Mutations in a nanobody designed against a DUF3617 family protein

Target, a DUF3617 family protein from Pseudocitrobacter faecalis: MKRVKLAAIFAFTLAGSHSAMALDIQPGEWVRESTGKTTHVCYTEKMVAHLKKISPGNETTKEGCTNKYTKNTDTLLVNETICYKQDTKMHSVVEEKKISDTELRMNIKMDLESGGKKASFNTETVEKFVGKECSEASKGKAQK

Starting nanobody binder, numbered sequentially along the chain: EVQLVESGGGLVQAGGSLRLSCVASGIFPLLIANAWYRQPPGNERDWVATIIPKLIRYADSVKGRFTVSRDNAKNTLYLQMNSLEPEDTATYYCWDYIGFIWGQGTLVTVSS

In silico complex, binder last:
């Protein structure tokens, strides 16, 4: 009786080749700048680590909307939301791009159709690293 | 973690006013496309208001009494509630369409 092991090799060449890439963001306090407005935000180590768990293509549905990440590489994260509620369609694409360890650029494109009328919104937000320690205001707590 | 945190709820007499706040943090949500919802005790979550670029809409039950607004410098979404009625009693939730996440809610109780 002769054992044939030719089939056992097939799976390894397909399963092991892809690395889990994720947008590489330095944790800490960042400032977002858009059209003369600034906002301080905290990107915690937990938030940044969570980016590695994002698998592009997986969809989530809530409240008549579908959300998915379409790309997640070491320099680019792309999120798409499509909403279809009460004769209103909203389609957003958000791109978060790493320019350097201290600079990100976020591009937001949104298309809206409601009651036969269409509108579009497109903007860029520049994000710059402030430091590894987040201020209390940047952590999203409401002021007293 | 990606968070929306509501505050400003409480007990108020009918005819009174409250301002709710929703503060965002993380990569998403962005406070660009948002809504307020509310869940009256024992009922389903109802839409209250939507604010997105070039569009603000209100549920008929709150139109003229409630105003949604945003302060990007503070990364904060607001709901100003005037002429409150007992039927406005609910837990109020902030929603971010881009972050695809709810806030934790803030309770508003309107007494007669």

All structures and outcomes here are computed predictions, not laboratory measurements.

1. The first candidate carries p.Gly26Arg (CDR1) and p.Pro53Thr (CDR2). The Gly26 backbone hydrogen-bonds to target Arg32, and Pro53 rests against target Phe121. Under these mutations, predicted binding is worse, and the starting sequence remains the working design. Arg26 only grazes target Arg32. Thr53 still meets target Phe121, but binder Lys54 and Phe100 lose hydrogen bonds. Replacing glycine and proline may disturb the loop shapes.

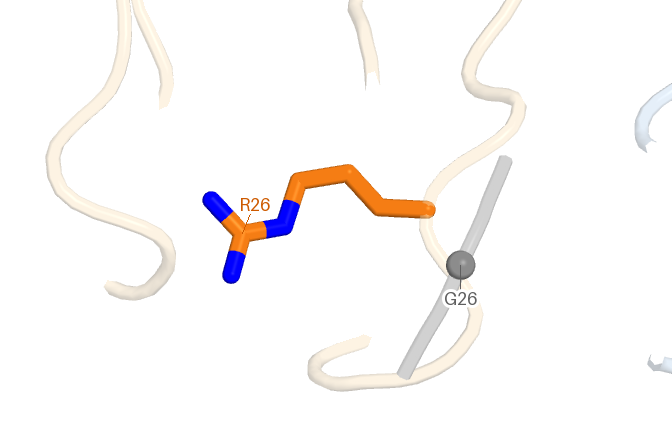
Site of p.Gly26Arg, with the old binder laid onto the new pose and no target residue near enough to draw (close-ups show old side chains gray, new ones orange and target residues blue). Dashes in these pictures mark polar contacts in a single prediction; the description keeps to bonds found in a majority of the models.

2. Mutations p.Ala33Ile (CDR1) and p.Phe100His (CDR3) replace an alanine touching target Met110 and a ring spanning target Thr60–Lys62, Cys65–Asn67 and Thr81. The likely result is a large loss in affinity. No reliable pose emerges. Isoleucine may crowd a tight site, although histidine could also contribute.

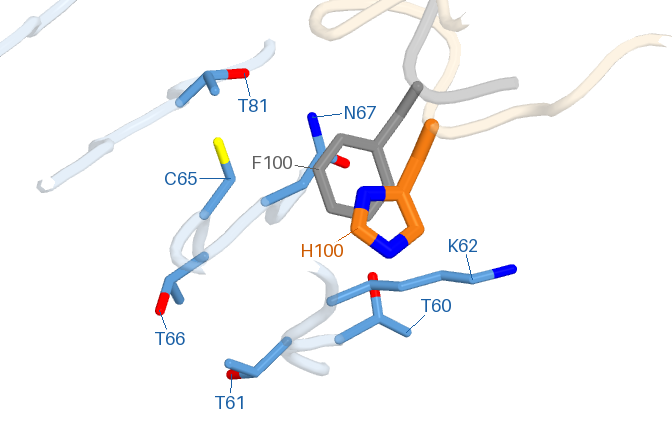
Site of p.Phe100His, with target Lys62, Cys65, Asn67 and Thr81.

3. This candidate combines p.Leu55Glu (CDR2) and p.Tyr97Glu (CDR3). Leu55 touches target Leu112, while Tyr97 lies against target Cys65, Cys83 and Met90, its backbone bonded to Thr81. The pair is modelled as a major loss for binding. Glu55 has no stable partner, and Glu97 retains only target Cys83. These nonpolar surfaces probably cannot compensate for stripping water from carboxylates.

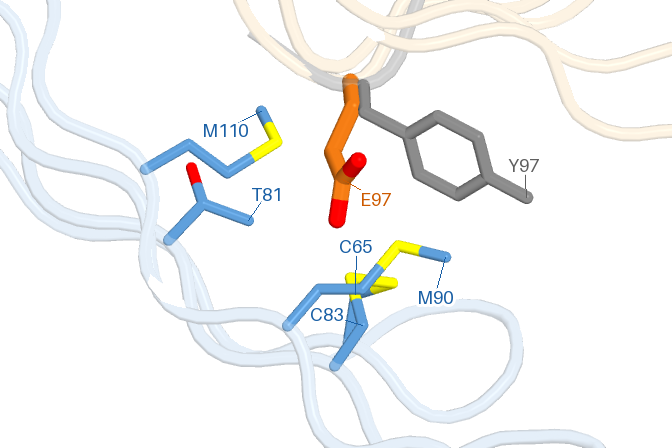
Site of p.Tyr97Glu, with target Cys65, Cys83 and Met90.

4. Mutations p.Ile27Thr (CDR1) and p.Leu55Val shorten side chains that touch target Ile25, Tyr43 and Leu51, and target Leu112, respectively. With both, recognition is expected to deteriorate sharply. Val55 keeps its partner, but Thr27 loses target Ile25 and Leu51, and binder Phe28 leaves target Tyr69 and Leu77. Reduced hydrophobic coverage by CDR1 is a plausible cause.

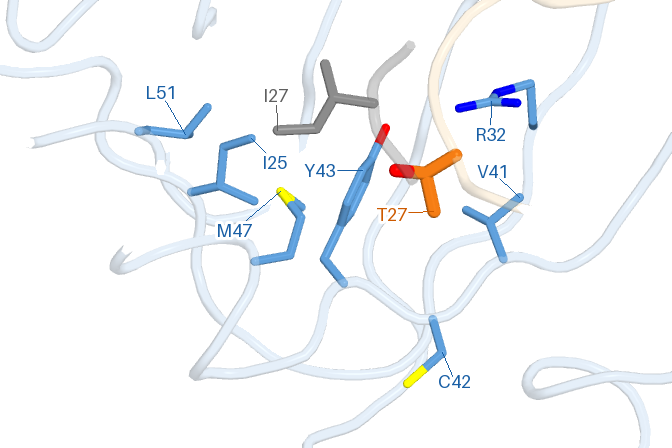
Site of p.Ile27Thr, with target Ile25, Tyr43 and Leu51.

5. Next come p.Ile32Asp (CDR1) and p.Arg57Asn (CDR2). Ile32 contacts target Ile108, and Arg57 hydrogen-bonds to target Ser114. Under these mutations, computed binding is far worse. The pose shifts, with Asp32 forming a salt bridge to target Lys37 and Asn57 bonding to the target Ser114 backbone. These links apparently cannot offset lost hydrophobic contacts, including those of binder Ile27.

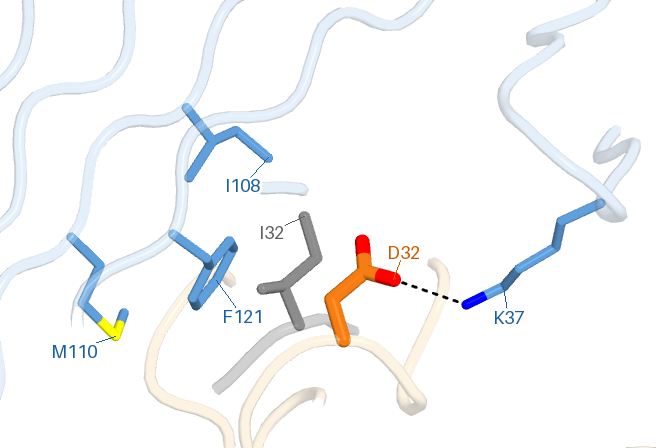
Site of p.Ile32Asp, with target Lys37, Ile108 and Phe121.

6. Mutations p.Ile32Val and p.Phe100Val trim the residues facing target Ile108 and the target patch around Cys65, respectively. The prediction is a gain in affinity, and this becomes the working design. Val32 meets target Phe121, Val100 keeps target Lys62, Cys65 and Asn67, and binder Arg57 gains a salt bridge to target Asp87. Smaller nonpolar groups may let the binder settle differently, although neither mutation is tested alone.

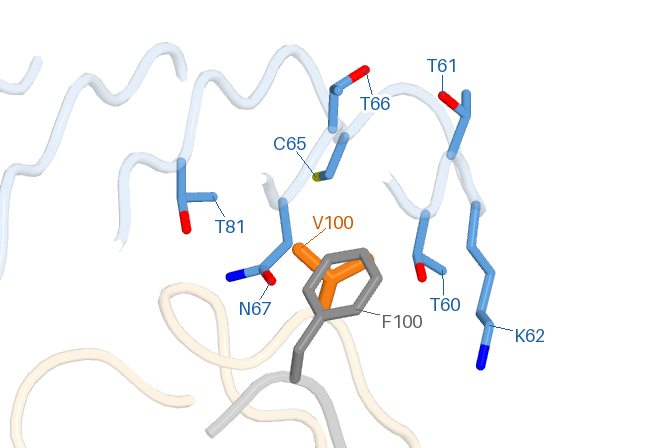
Site of p.Phe100Val, with target Lys62, Cys65 and Asn67.

7. Mutations p.Ala33Lys and p.Val100Glu place charges against target Met110 and target Lys62, Cys65 and Asn67, respectively. Together they are a large predicted loss for binding. The complex has no dependable pose. As in candidate 2, enlarging residue 33 may cause crowding, but position 100 changes both times too.

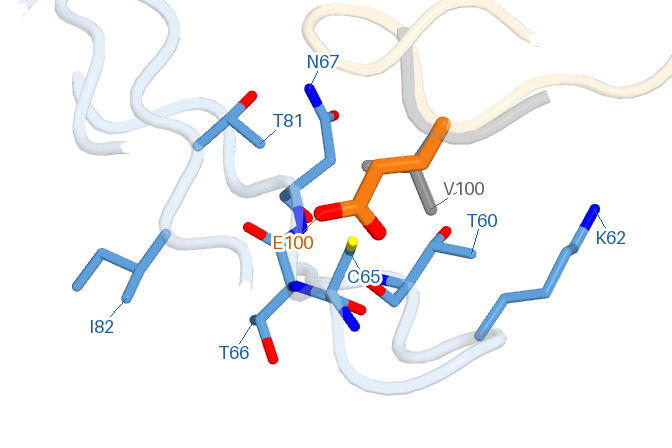
Site of p.Val100Glu, with the variant laid onto the earlier pose beside target Lys62, Cys65 and Asn67.

8. Mutations p.Gly99His and p.Ile101Tyr alter CDR3, where Gly99 brushes target Asn67 and Ile101 makes no lasting contact. Recognition is expected to continue essentially unaltered, and neither is retained. His99 and Tyr101 engage no more than their predecessors, suggesting that these side chains lie outside the main interface.

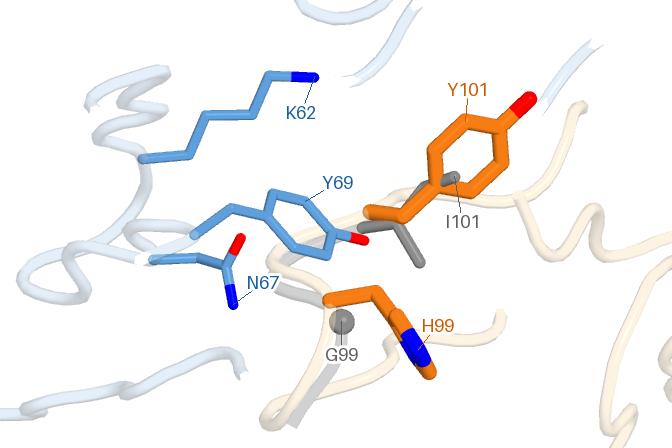
Sites of p.Gly99His and p.Ile101Tyr, with target Lys62, Asn67 and Tyr69.

9. This candidate carries p.Ile27Leu and p.Val100Arg. Ile27 now touches target Ile25, Tyr43, Met47, Val48 and Leu51, and Val100 touches target Lys62, Cys65 and Asn67. Under this pair, predicted binding is about the same, so the working design stands. Leu27 keeps target Tyr43 and Leu51. Arg100 preserves the valine's contacts, probably through its aliphatic stem, and hydrogen-bonds to target Thr60. Gains and losses may cancel.

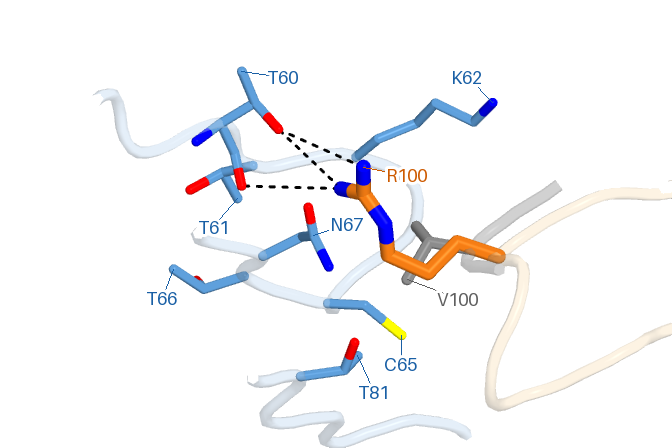
Site of p.Val100Arg, with target Thr60, Lys62, Cys65 and Asn67.

10. In CDR2, p.Pro53Val and p.Lys54Val replace residues that touch target Phe121 and bond to the target Ser120 backbone, respectively. A large loss in affinity is predicted. Val53 stays beside target Phe121, but Val54 disengages and the pose moves. The proline's rigidity and the lysine's hydrogen bond may both help position this loop.

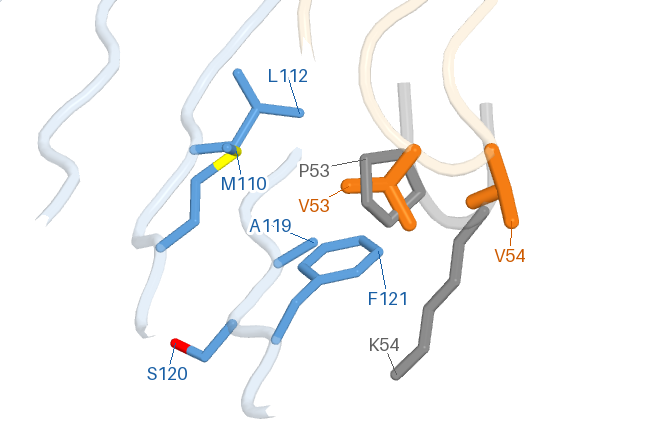
Sites of p.Pro53Val and p.Lys54Val, with target Ser120 and Phe121.

11. Mutations p.Ile27Glu and p.Tyr97Thr alter the contacts with the target's hydrophobic patch around Tyr43 and with target Lys85, Thr88 and Met90, respectively. The pair is computed to be a severe loss for binding. No convincing pose is found. Burying an acid and removing an aromatic ring could each be responsible.

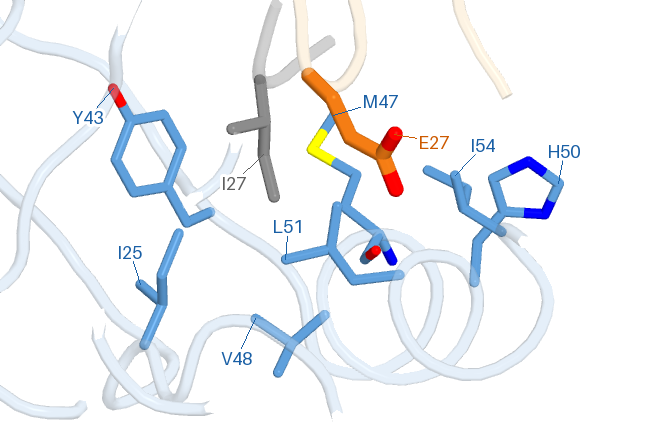
Site of p.Ile27Glu, with the variant laid onto the earlier pose beside target Ile25, Tyr43 and Leu51.

12. Mutations p.Gly26Phe and p.Arg57Thr follow. Gly26 skims target Arg32, Tyr43 and Met47, while Arg57 pairs with target Asp87 and hydrogen-bonds to Ser114. With both, recognition is expected to deteriorate. Phe26 adds no firm contact, and Thr57 only brushes target Ser114. The lost salt bridge is a likely cost, since threonine lacks arginine's reach and charge.

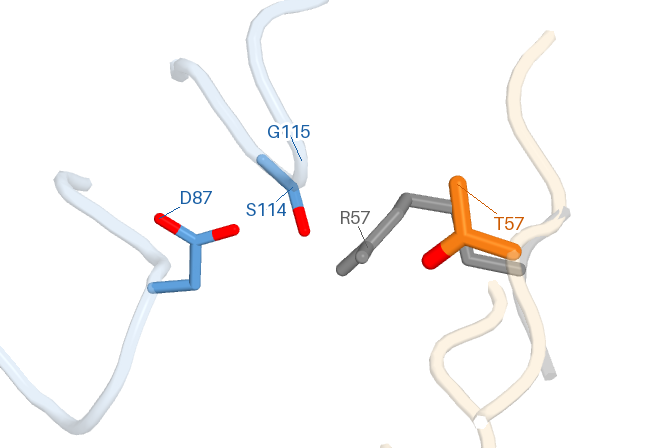
Site of p.Arg57Thr, with target Asp87, Ser114 and Gly115.

13. Here p.Ile27Asp accompanies p.Tyr97Thr, again changing the residues beside target Tyr43 and Met90. Under these mutations, modelled binding is far worse, with no trustworthy pose. The shorter acid fares like glutamate, but the shared threonine prevents assigning the loss to position 27.

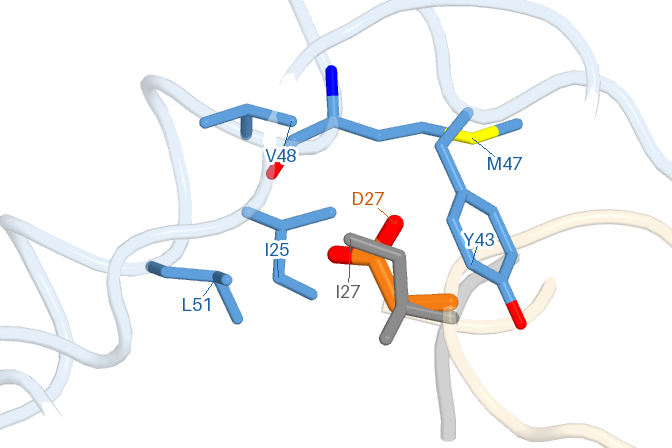
Site of p.Ile27Asp, with the variant laid onto the earlier pose beside target Ile25, Tyr43 and Leu51.

14. This candidate combines p.Pro29Ala (CDR1) and p.Ile98Leu (CDR3). Pro29 has no regular partner, while Ile98 touches target Val94 and Met110 and makes backbone hydrogen bonds to target Asn67 and Thr81. The prediction is a gain in affinity, and both enter the working design. Leu98 preserves those contacts, and the backbones of Ala29 and binder Gly26 bond to target Arg32. Removing proline may free CDR1 to fit better, although leucine may also contribute.

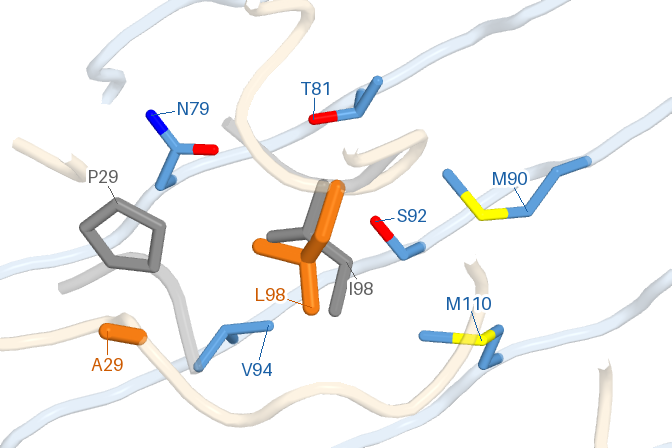
Sites of p.Ile98Leu and p.Pro29Ala, with target Thr81, Val94 and Met110.

15. Mutations p.Ile52Ser (CDR2) and p.Tyr97Phe come next. Ile52 touches target Leu112, and Tyr97 lies against target Cys83, Lys85, Thr88 and Met90, hydrogen-bonding to Thr88. The pair is a predicted gain for binding and joins the working design. Phe97 keeps the same neighbors without the hydrogen bond, so the ring seems to matter more than the hydroxyl. Ser52 meets target Met110, and binder Leu31 gains target Met106 and Ile108, although the new bonds to target Arg32 lapse.

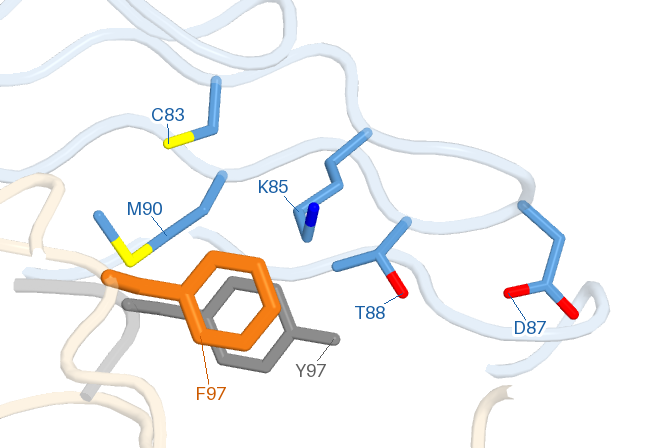
Site of p.Tyr97Phe, with target Cys83, Lys85, Thr88 and Met90.

16. Mutations p.Leu55Ile and p.Leu98Lys replace leucines touching target Leu112 and Lys117, and target Asn79 and Val94, respectively. With both, recognition is expected to deteriorate. Ile55 extends to target Lys118 and Ala119, and Lys98 hydrogen-bonds to target Asn79, Thr81 and Ser92, but binder Ser52 and Pro53 lose target Met110. The new bonds may not repay burying a charge.

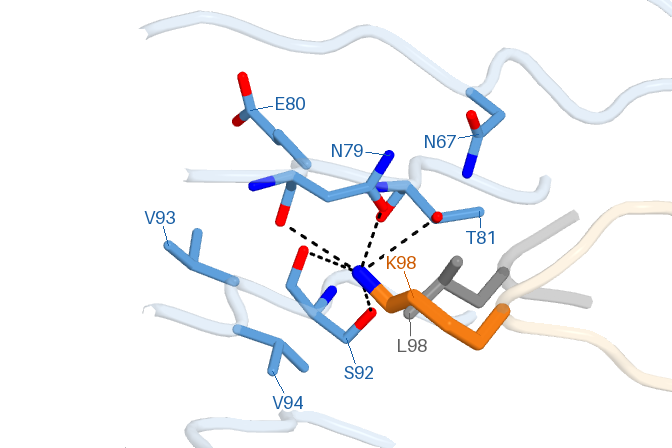
Site of p.Leu98Lys, with target Asn79, Thr81, Ser92 and Val94.

17. Mutations p.Ile27Arg and p.Pro53Ile change residues now contacting target Tyr43 and Glu96, and target Met110 and Phe121, respectively. Under this pair, predicted binding is worse. Arg27 forms a salt bridge with target Glu96 and bonds to Tyr69, but binder Phe28 loses both residues and target Leu77. Ile53 keeps only target Phe121. Arginine may displace its aromatic neighbor, and losing proline may add to the cost.

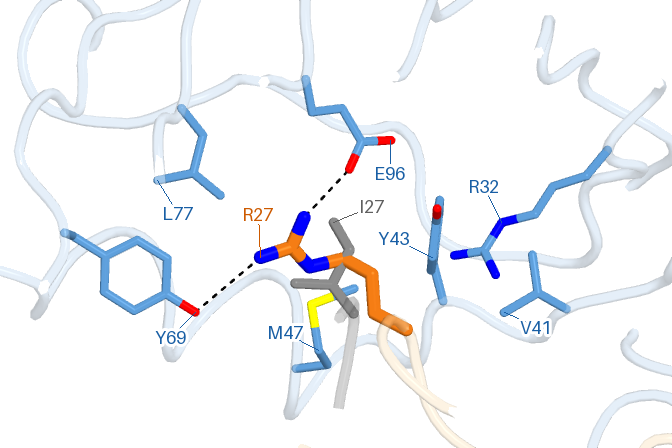
Site of p.Ile27Arg, with target Tyr43, Tyr69 and Glu96.

The best design is candidate 15, carrying p.Pro29Ala, p.Ile32Val, p.Ile52Ser, p.Tyr97Phe, p.Ile98Leu and p.Phe100Val. Its interface is confidently modelled, and its predicted binding is far better than at the start.

Final sequence: EVQLVESGGGLVQAGGSLRLSCVASGIFALLVANAWYRQPPGNERDWVATISPKLIRYADSVKGRFTVSRDNAKNTLYLQMNSLEPEDTATYYCWDFLGVIWGQGTLVTVSS

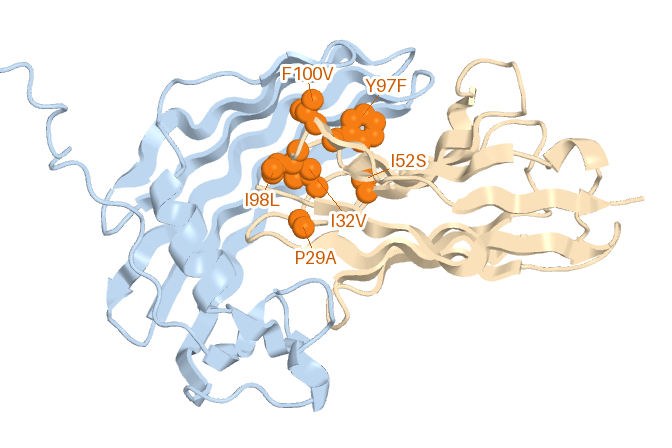
The final complex, with the target pale blue, the binder pale orange and side chains differing from the start as orange spheres.

The predictions favor largely nonpolar coverage of the target's strands. In CDR1, this means isoleucine or leucine at 27 beside target Tyr43, Phe28 (never varied) across target Tyr69, Leu77 and Val94, and aliphatic residues at 31 and 32 against target Met106, Ile108 and Met110. In CDR3, it means an aromatic ring at 97 against target Cys83 and Met90, and leucine at 98 over target Val94, its backbone bonded to target Asn67 and Thr81. Valine suits position 100, where arginine also appears tolerated. In CDR2, they favor a small residue at 52, Pro53 and Lys54 beside target Phe121, Leu55 against target Leu112, and Arg57 paired with target Asp87.

Because mutations come in pairs, individual assignments remain inferences. The predictions disfavor enlarging Gly26 or Ala33, replacing Pro53, shortening Arg57, and placing charges at 27, 32, 55, 97 or 98, even where these form new salt bridges or hydrogen bonds.